# A minibinder against an HTH gntR-type domain-containing protein

The starting design was a 73-residue minibinder of three helices, which lay against its target, an HTH gntR-type domain-containing protein, mainly through helices 2 and 3. All structures and binding effects described here were computed rather than measured, so however reasonable they look, they remain predictions.

Target sequence: MVIQMVTWNDTQPIFIQIRQRIIDLILSGGVDGENPLPSVRQISAELAVNPLTVSKSYQSLVELGVVEKRRGLGMFLSKDARIILLKHERNKFLNEDWPRIHSQIKSLDLDLKDLLQGSLKNAPTKNGPSKKTSKNGKTSK

Starting binder: SPGETDEERQERLKGILRRFIRVLIRKLRQETDPFKRRRYIEGIEDATDLLKQGPEDEELVETAIDFADALEQ

The predicted pose of the binder on its target:
């Protein structure tokens, strides 16, 4: 499995972006625990990034407990790698990404419930709840 | 190498890293593409940090100089 060529983001260090691509590879199911992850040399060649930067990306995943270096054999997923990684990525999303997205939704006057129902093809209504005023509630029975 | 002390190995690896840095600086001086320049700058920074820490991973250092040599071909 090789990491695909993509463009780089100017706002983040390159080693963070390489780490994210390795994370995406792991979470997509593109690797298993029996075969090594792509080597530093392989990633360096494919992305045209110096191997020291690639090694830095892997070291951050080793420190997280997701990756193990096995001498002479390469980089492997740790026993609970996917569980650890999903927990870490979930917390990052909830604590960092979602608050920004939620603030944007409010700033654009969008209705969150409409967004979750996938009604974006039509212009979203700004007036919130679409509950009908119920005249049918005359009877309490 | 057989017979090499840990101190001799570290000094040899530092020498290789200094050569790696020199190659990247030369490439940086010639490069006008901002993304390629950024990659050279980050490589120089990473190698400088490794020099300060004291390199021990011979395979990694050799992979780095292979990368740098390929840039000059």
């Amino acid at each position: 499995m090789v990491i695909q060529m993509v463009t780089w983001n100017d706002t983040q260090p390159i080693f963070i972006q390489i780490r994210q691509r390795i994370i995406d590879l792991i979470l997509s199911g593109g690797v298993d625990g029996e075969n090594p992850l792509p080597s530093v040399r392989q990633i360096s060649a494919e992305l045209a990034v110096n191997p020291l930067t690639v090694s830095k990306s892997y070291q951050s995943l080793v420190e997280l407990g997701v990756v193990e270096k096995r001498r002479g054999l390469g980089m492997f997923l740790s026993k609970d790698a996917r569980i650890i990684l999903l927990k870490h990525e979930r917390n990052k999303f909830l604590n960092e990404d979602w608050p920004r997205i939620h603030s944007q939704i409010k700033s654009l006057d969008l209705d969150l419930k409409d967004l979750l129902q996938g009604s974006l093809k039509n212009a979203p209504t700004k007036n919130g709840p679409s509950k009908k005023t119920s005249k049918n509630g005359k009877t309490s029975k | 190498s057989p017979g090499e002390t840990d101190e001799e190995r570290q000094e040899r690896l530092k020498g290789i890293l200094r050569r790696f840095i020199r190659v990247l600086i030369r490439k940086l001086r010639q490069e006008t593409d901002p993304f390629k320049r950024r990659r050279y700058i980050e490589g120089i920074e990473d190698a400088t940090d490794l020099l300060k820490q004291g390199p021990e991973d011979e395979e990694l250092v050799e992979t780095a100089i292979d990368f740098a040599d390929a840039l000059e071909q």

On binder helix 2, R38 and E42 hydrogen-bonded to the target backbone between N9 and I14, R39 reached the backbone of target L47 and A48, and D46 engaged target T53 and K56. Binder F20, L60, A64 and F67 covered the target's A48–S55 stretch. Binder T63 and D66 held target R41, while binder D57 paired with target K69. Each mutant was compared with its parent, the best design up to that point.

## Helices 2 and 3 and the loop between them

E42D shortened the helix 2 glutamate that rested against target I14 and hydrogen-bonded to its backbone. The mutation was predicted to be tolerated, without benefit, and was not kept. The aspartate only grazed target I14 and N50, suggesting that the glutamate's longer reach contributed little in this parent.

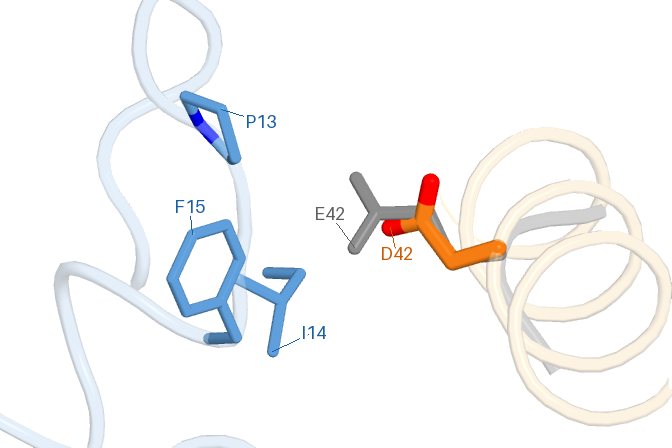
Binder E42D beside target P13, I14 and F15, with the old side chain in gray, the new one in orange and target residues in blue. These views use one predicted model apiece and draw its polar contacts as dashes; a bond that most other predictions lack is treated as absent in the text.

G43A added a methyl group to helix 2, where the glycine had scarcely met target N50 and T53. This mutant was a poorer predicted binder. The alanine pressed against target N50, and binder E42 lost its packing with target I14. The added bulk may have nudged the helix out of position.

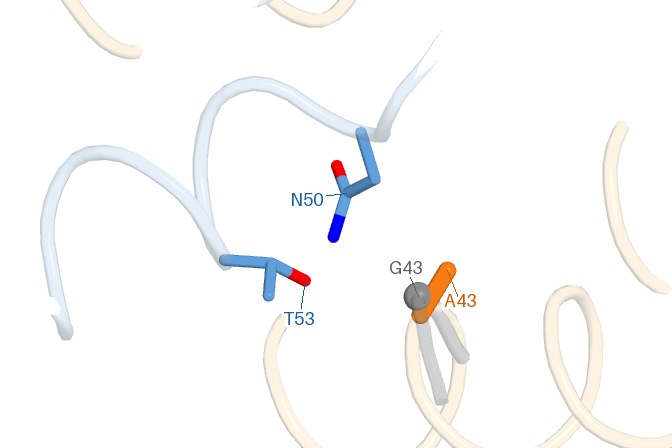
Binder G43A with target N50 and T53.

F67L replaced the helix 3 ring that lay across target A48, V49, N50 and P51. It was predicted to be severely damaging. Leucine reached only target P51, and new contacts from binder R39 to target A48 and binder A64 to target P51 did not compensate. A broad, flat ring probably covered this surface in a way that a branched side chain could not.

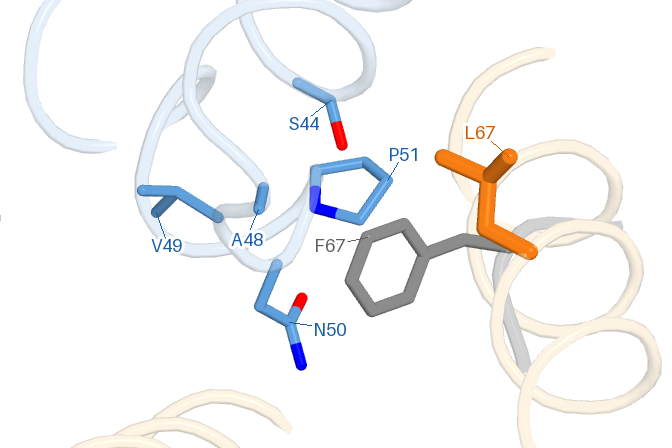
Binder F67L with target S44 and A48–P51.

In the binder loop before helix 3, D57N removed the charge that formed a salt bridge with target K69. The change was computed to be neutral. Asparagine made only a glancing contact with the lysine, so the bridge seemed dispensable, as ion pairs open to water often are.

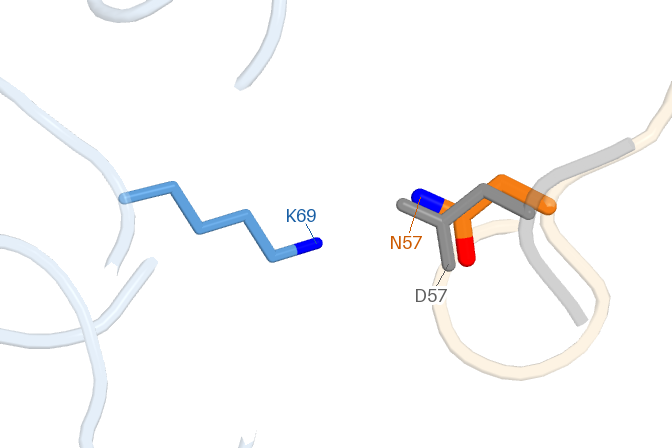
Binder D57N next to target K69.

R38W and G43S were made together on helix 2. The arginine had hydrogen-bonded to the backbone of target N9, D10 and Q12, and the glycine had skimmed target N50 and T53. The pair was predicted to be tolerated but brought no gain. Tryptophan lay against target D10 and I14, and serine against target N50. Binder D46 and L50 gained packing with target T53 and L52, respectively, and binder D49 formed a salt bridge with target K56. Glycine was thus not indispensable at position 43, although these gains may have masked a cost.

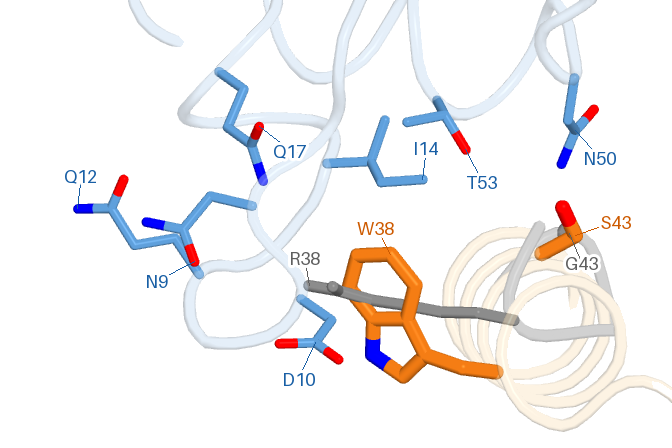
Binder R38W and G43S among target residues including D10, Q12, I14 and N50.

L60V and F67Y altered helix 3, where the leucine had touched target P51, L52 and S55 and the phenylalanine had spanned target A48–P51. The double mutant was neither a better nor a poorer predicted binder, and the parent stayed. Valine retained only target S55, while tyrosine still covered target V49, N50 and P51. Keeping a ring likely preserved what mattered at position 67.

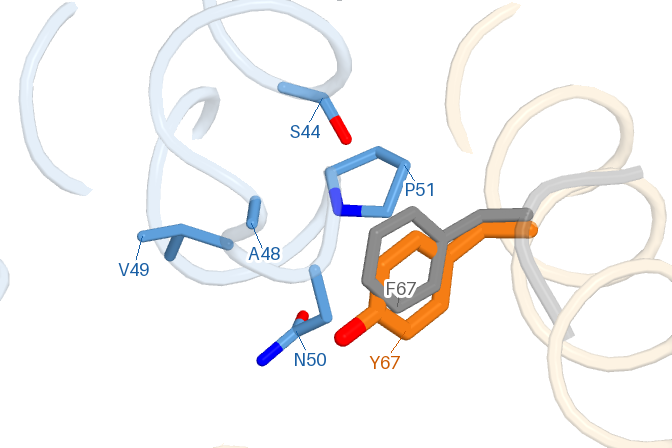
Binder F67Y with target S44 and A48–P51.

## Helix 1 and the acidic side chains of helix 2

I25K put a lysine on helix 1 in place of an isoleucine that had no lasting contact with the target. The mutation was computed to be favorable, and this mutant became the parent. The lysine made no persistent target contact either, so the interface contacts did not explain the gain. An effect on the binder's own fold or surface charge was possible.

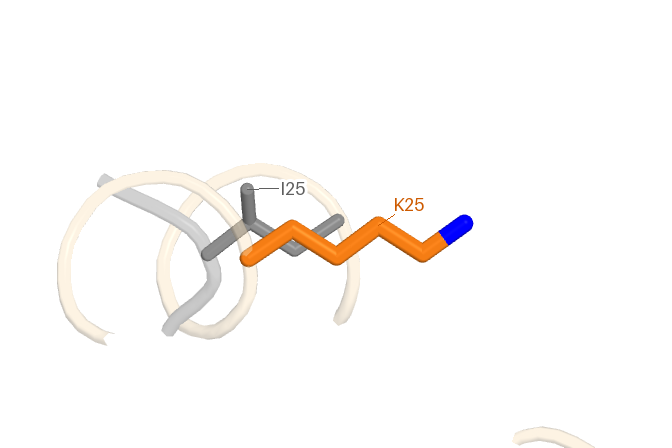
Binder I25K, with no target residue near enough to be drawn.

E42D was then made in the parent carrying K25, again shortening the side chain that met target I14 and its backbone. Predicted binding was essentially unchanged. Aspartate merely brushed target I14, N50 and T53, which supported the idea that the glutamate's contacts were not critical.

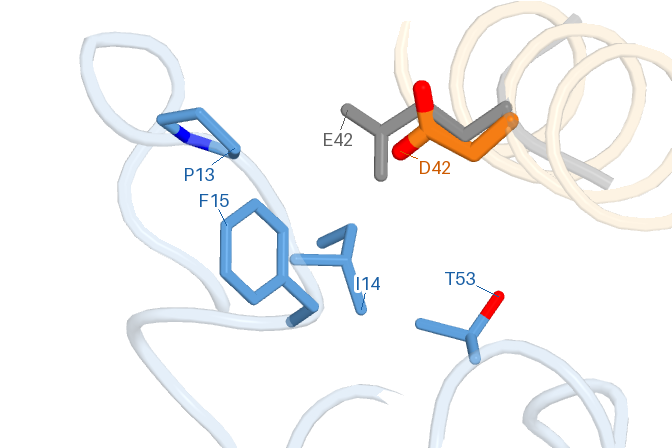
Binder E42D with target P13, I14, F15 and T53.

D46S removed the helix 2 carboxylate that hydrogen-bonded to target T53 and paired with target K56. The result was a poorer predicted binder. Serine touched target L52 instead, and although binder E42 gained a hydrogen bond to the backbone of target F15, binder D66 lost its salt bridge with target R41. A short, uncharged side chain probably could not stand in for an acid facing the target's lysine.

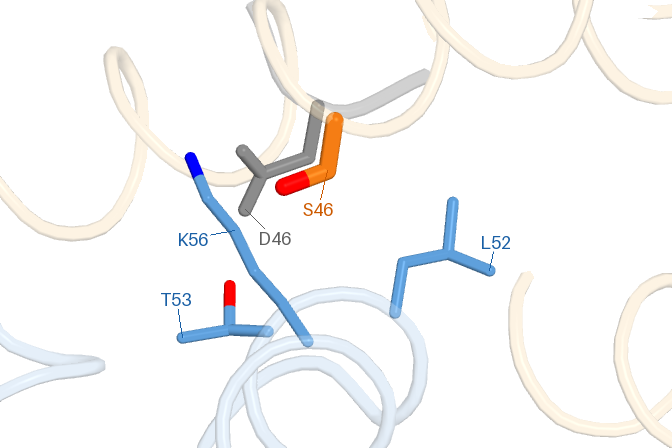
Binder D46S facing target L52, T53 and K56.

## Around target I14 and V49

E56D, at a binder loop position without a stable target contact, was combined with F67Y, at the ring covering target A48–P51. Together they were computed to be neutral, and neither was retained. The aspartate stayed clear of the target, and tyrosine again lay over target V49, N50 and P51, consistent with either ring suiting this surface.

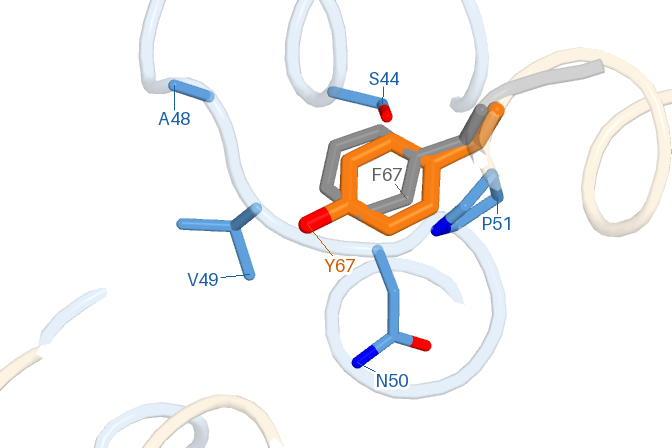
Binder F67Y beside target A48, V49, N50 and P51.

F35W enlarged a helix 2 aromatic residue that had made no consistent contact with the target. It was predicted to be tolerated, with no advantage over the parent. The indole reached target W8 and I14, but this extra hydrophobic contact apparently added little.

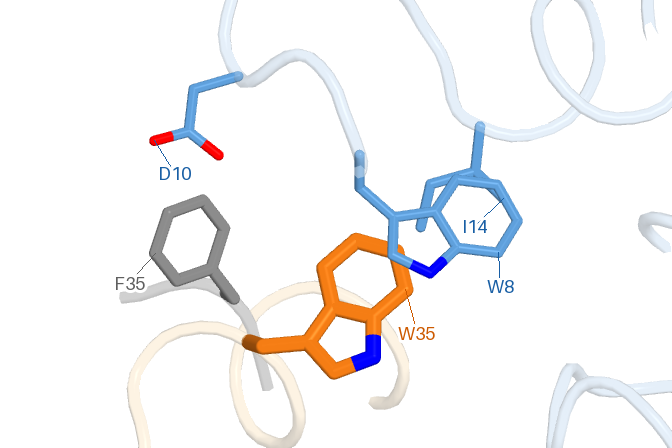
Binder F35W near target W8, D10 and I14.

E42Q and E56D paired an amide in place of the glutamate bound to target I14 with a shorter acid at the non-contacting loop position. This mutant was a comparable predicted binder and was not carried forward. Glutamine settled against target T53, while binder D56 remained uninvolved. Position 42 appeared not to depend on a negative charge.

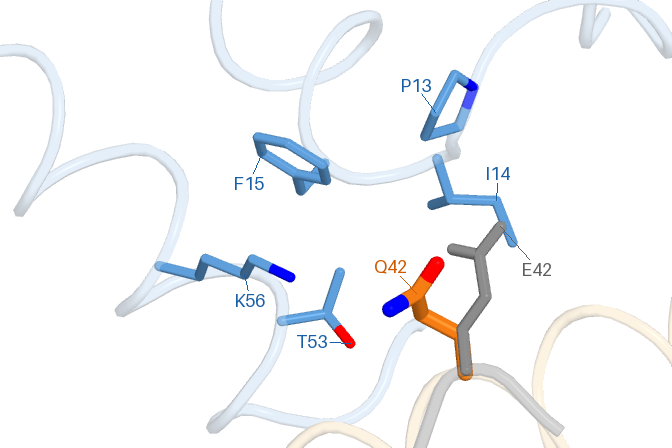
Binder E42Q with target P13–F15, T53 and K56.

R39N on helix 2 came with E59D on helix 3. In this parent the arginine hydrogen-bonded to the backbone of target A48, and the glutamate had no regular target partner. The combination was predicted to be advantageous, and both mutations joined I25K in the new parent.

Asparagine kept the bond to target A48, nestled against target V49 and hydrogen-bonded with both the backbone and side chain of target N50, with its own backbone taking part. Nearby, binder F35 reached target V49, binder R38 met target I14, and binder E42 bonded to the backbone of target F15. Binder D46 lost its bond to target T53, and binder F67 its contact with target A48. Since binder D59 still did not engage the target, the likelier explanation was that the short amide seated helix 2 more closely, though neither mutation was tested alone.

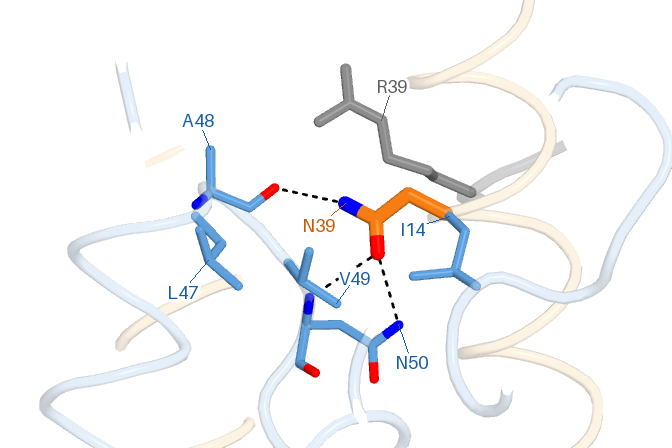
Binder R39N with target I14 and L47–N50.

## Target R41 to P51 and the W8 loop

T63I removed a hydroxyl from the helix 3 residue that hydrogen-bonded to target R41 and lay against target R41 and P51. The mutation was computed to be neutral. Isoleucine lost the hydrogen bond but kept both packing contacts, suggesting that a β-branched side chain could serve here with or without a polar group.

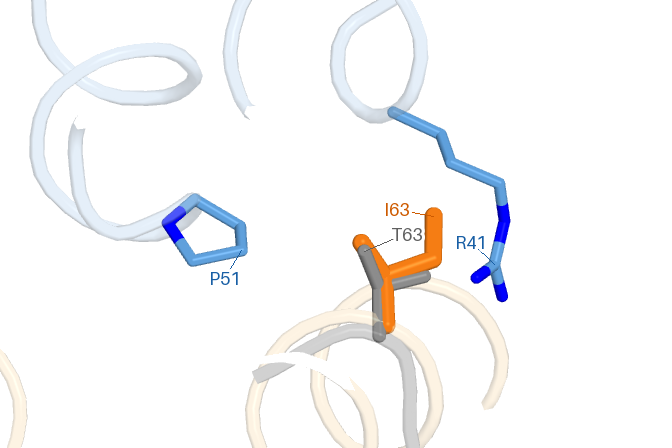
Binder T63I with target R41 and P51.

N39L and D57K replaced the asparagine bonded to target A48 and N50 and reversed the charge paired with target K69. This mutant was a far poorer predicted binder. Leucine touched target V49 but made none of the hydrogen bonds, and the new lysine sat near the like charge of target K69. Binder F35, E42 and D46 lost contacts with target V49, F15 and L52, respectively, and gains at target D10, A48 and T53 did not make up for it. Lost hydrogen bonds and charge repulsion could both have contributed, as the earlier tolerance of D57N did not establish that a positive charge would be accepted.

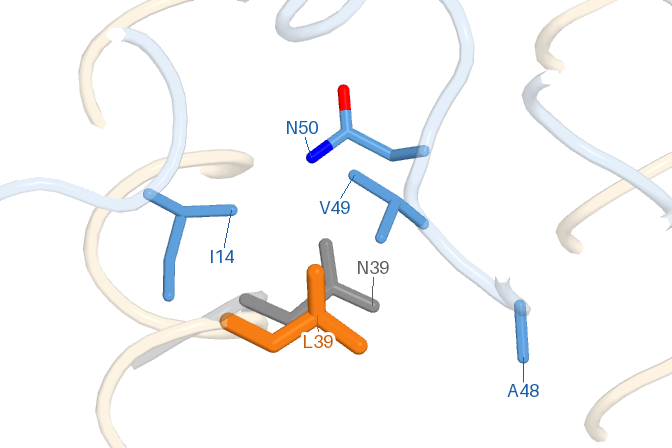
Binder N39L with target I14, A48, V49 and N50.

F67I exchanged the ring, which now covered target V49, N50 and P51, for a β-branched side chain. The substitution was computed to be unfavorable. Like leucine, isoleucine reached only target P51. Binder F20 also lost contact with target N50, although binder D46 regained its bond to target T53. The reduced coverage again pointed to a need for an aromatic ring.

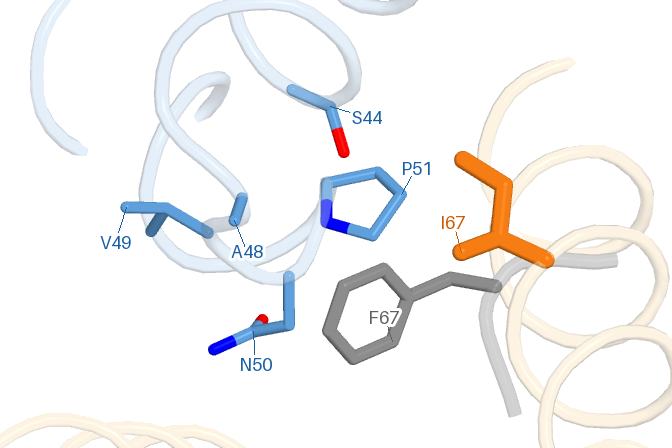
Binder F67I with target S44 and A48–P51.

F35W was made again, this time in a parent whose phenylalanine already touched target W8, I14 and V49. Predicted binding stayed about level. Tryptophan added target A48 to those contacts and binder D46 bonded to target T53, but packing was lost between binder F20 and target N50 and between binder D46 and target L52. The gains and losses may have cancelled out.

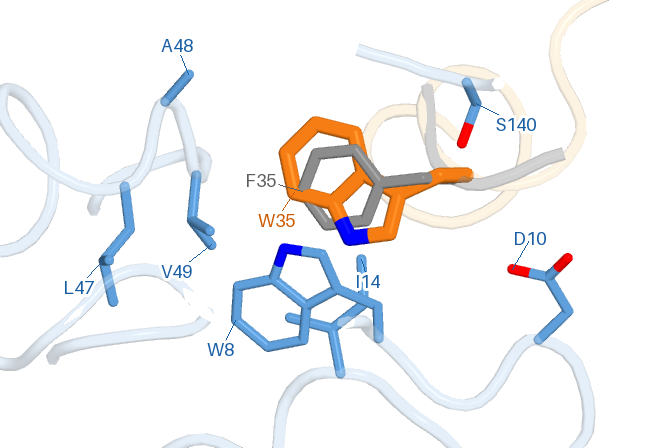
Binder F35W among target residues including W8, I14, A48 and V49.

R38L replaced the arginine that hydrogen-bonded to the backbone of target D10 and leaned on target Q12 and I14. It was predicted to be tolerated, without improvement, and the parent was retained. Leucine kept only the contact with target I14. As the mutant containing R38W had also suggested, the arginine's bonds to this target loop seemed optional.

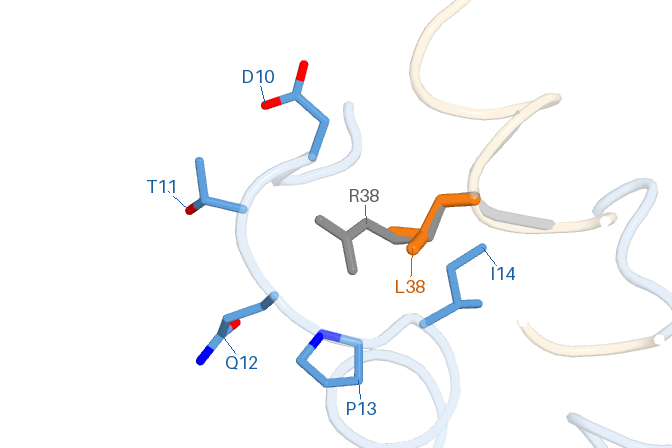
Binder R38L alongside target D10–I14.

## The whole interface

The best design carried I25K, R39N and E59D. It was a far better predicted binder than the starting design, and its interface was modelled with confidence.

Final binder: SPGETDEERQERLKGILRRFIRVLKRKLRQETDPFKRRNYIEGIEDATDLLKQGPEDEDLVETAIDFADALEQ

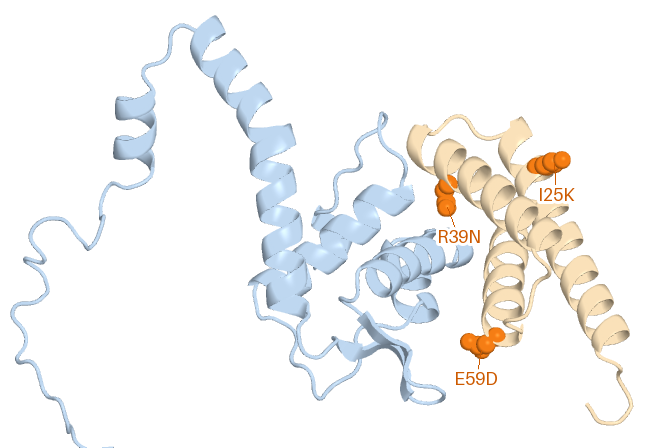
The final complex, with the target in pale blue, the binder in pale orange and the side chains changed by I25K, R39N and E59D as orange spheres.

The predictions favored a binder centered on the target's A48–K56 stretch, with an aromatic ring at binder position 67 over target V49–P51 and an aspartate at binder position 46 facing target K56. They also favored a short hydrogen-bonding amide at binder position 39 against target A48–N50, although that evidence came only from double mutants. Binder F20, L50, L60 and A64 supplied the hydrophobic surroundings of target L52 but were not probed individually. Away from the interface, lysine was preferred to isoleucine at binder position 25.

Binder positions 35, 38, 42 and 63 accepted the substitutions tried, and extra contacts alone did not ensure better predicted binding. The changes to avoid in the binder were leucine or isoleucine at 67, serine at 46, alanine at 43, and leucine at 39 combined with a positive charge facing target K69.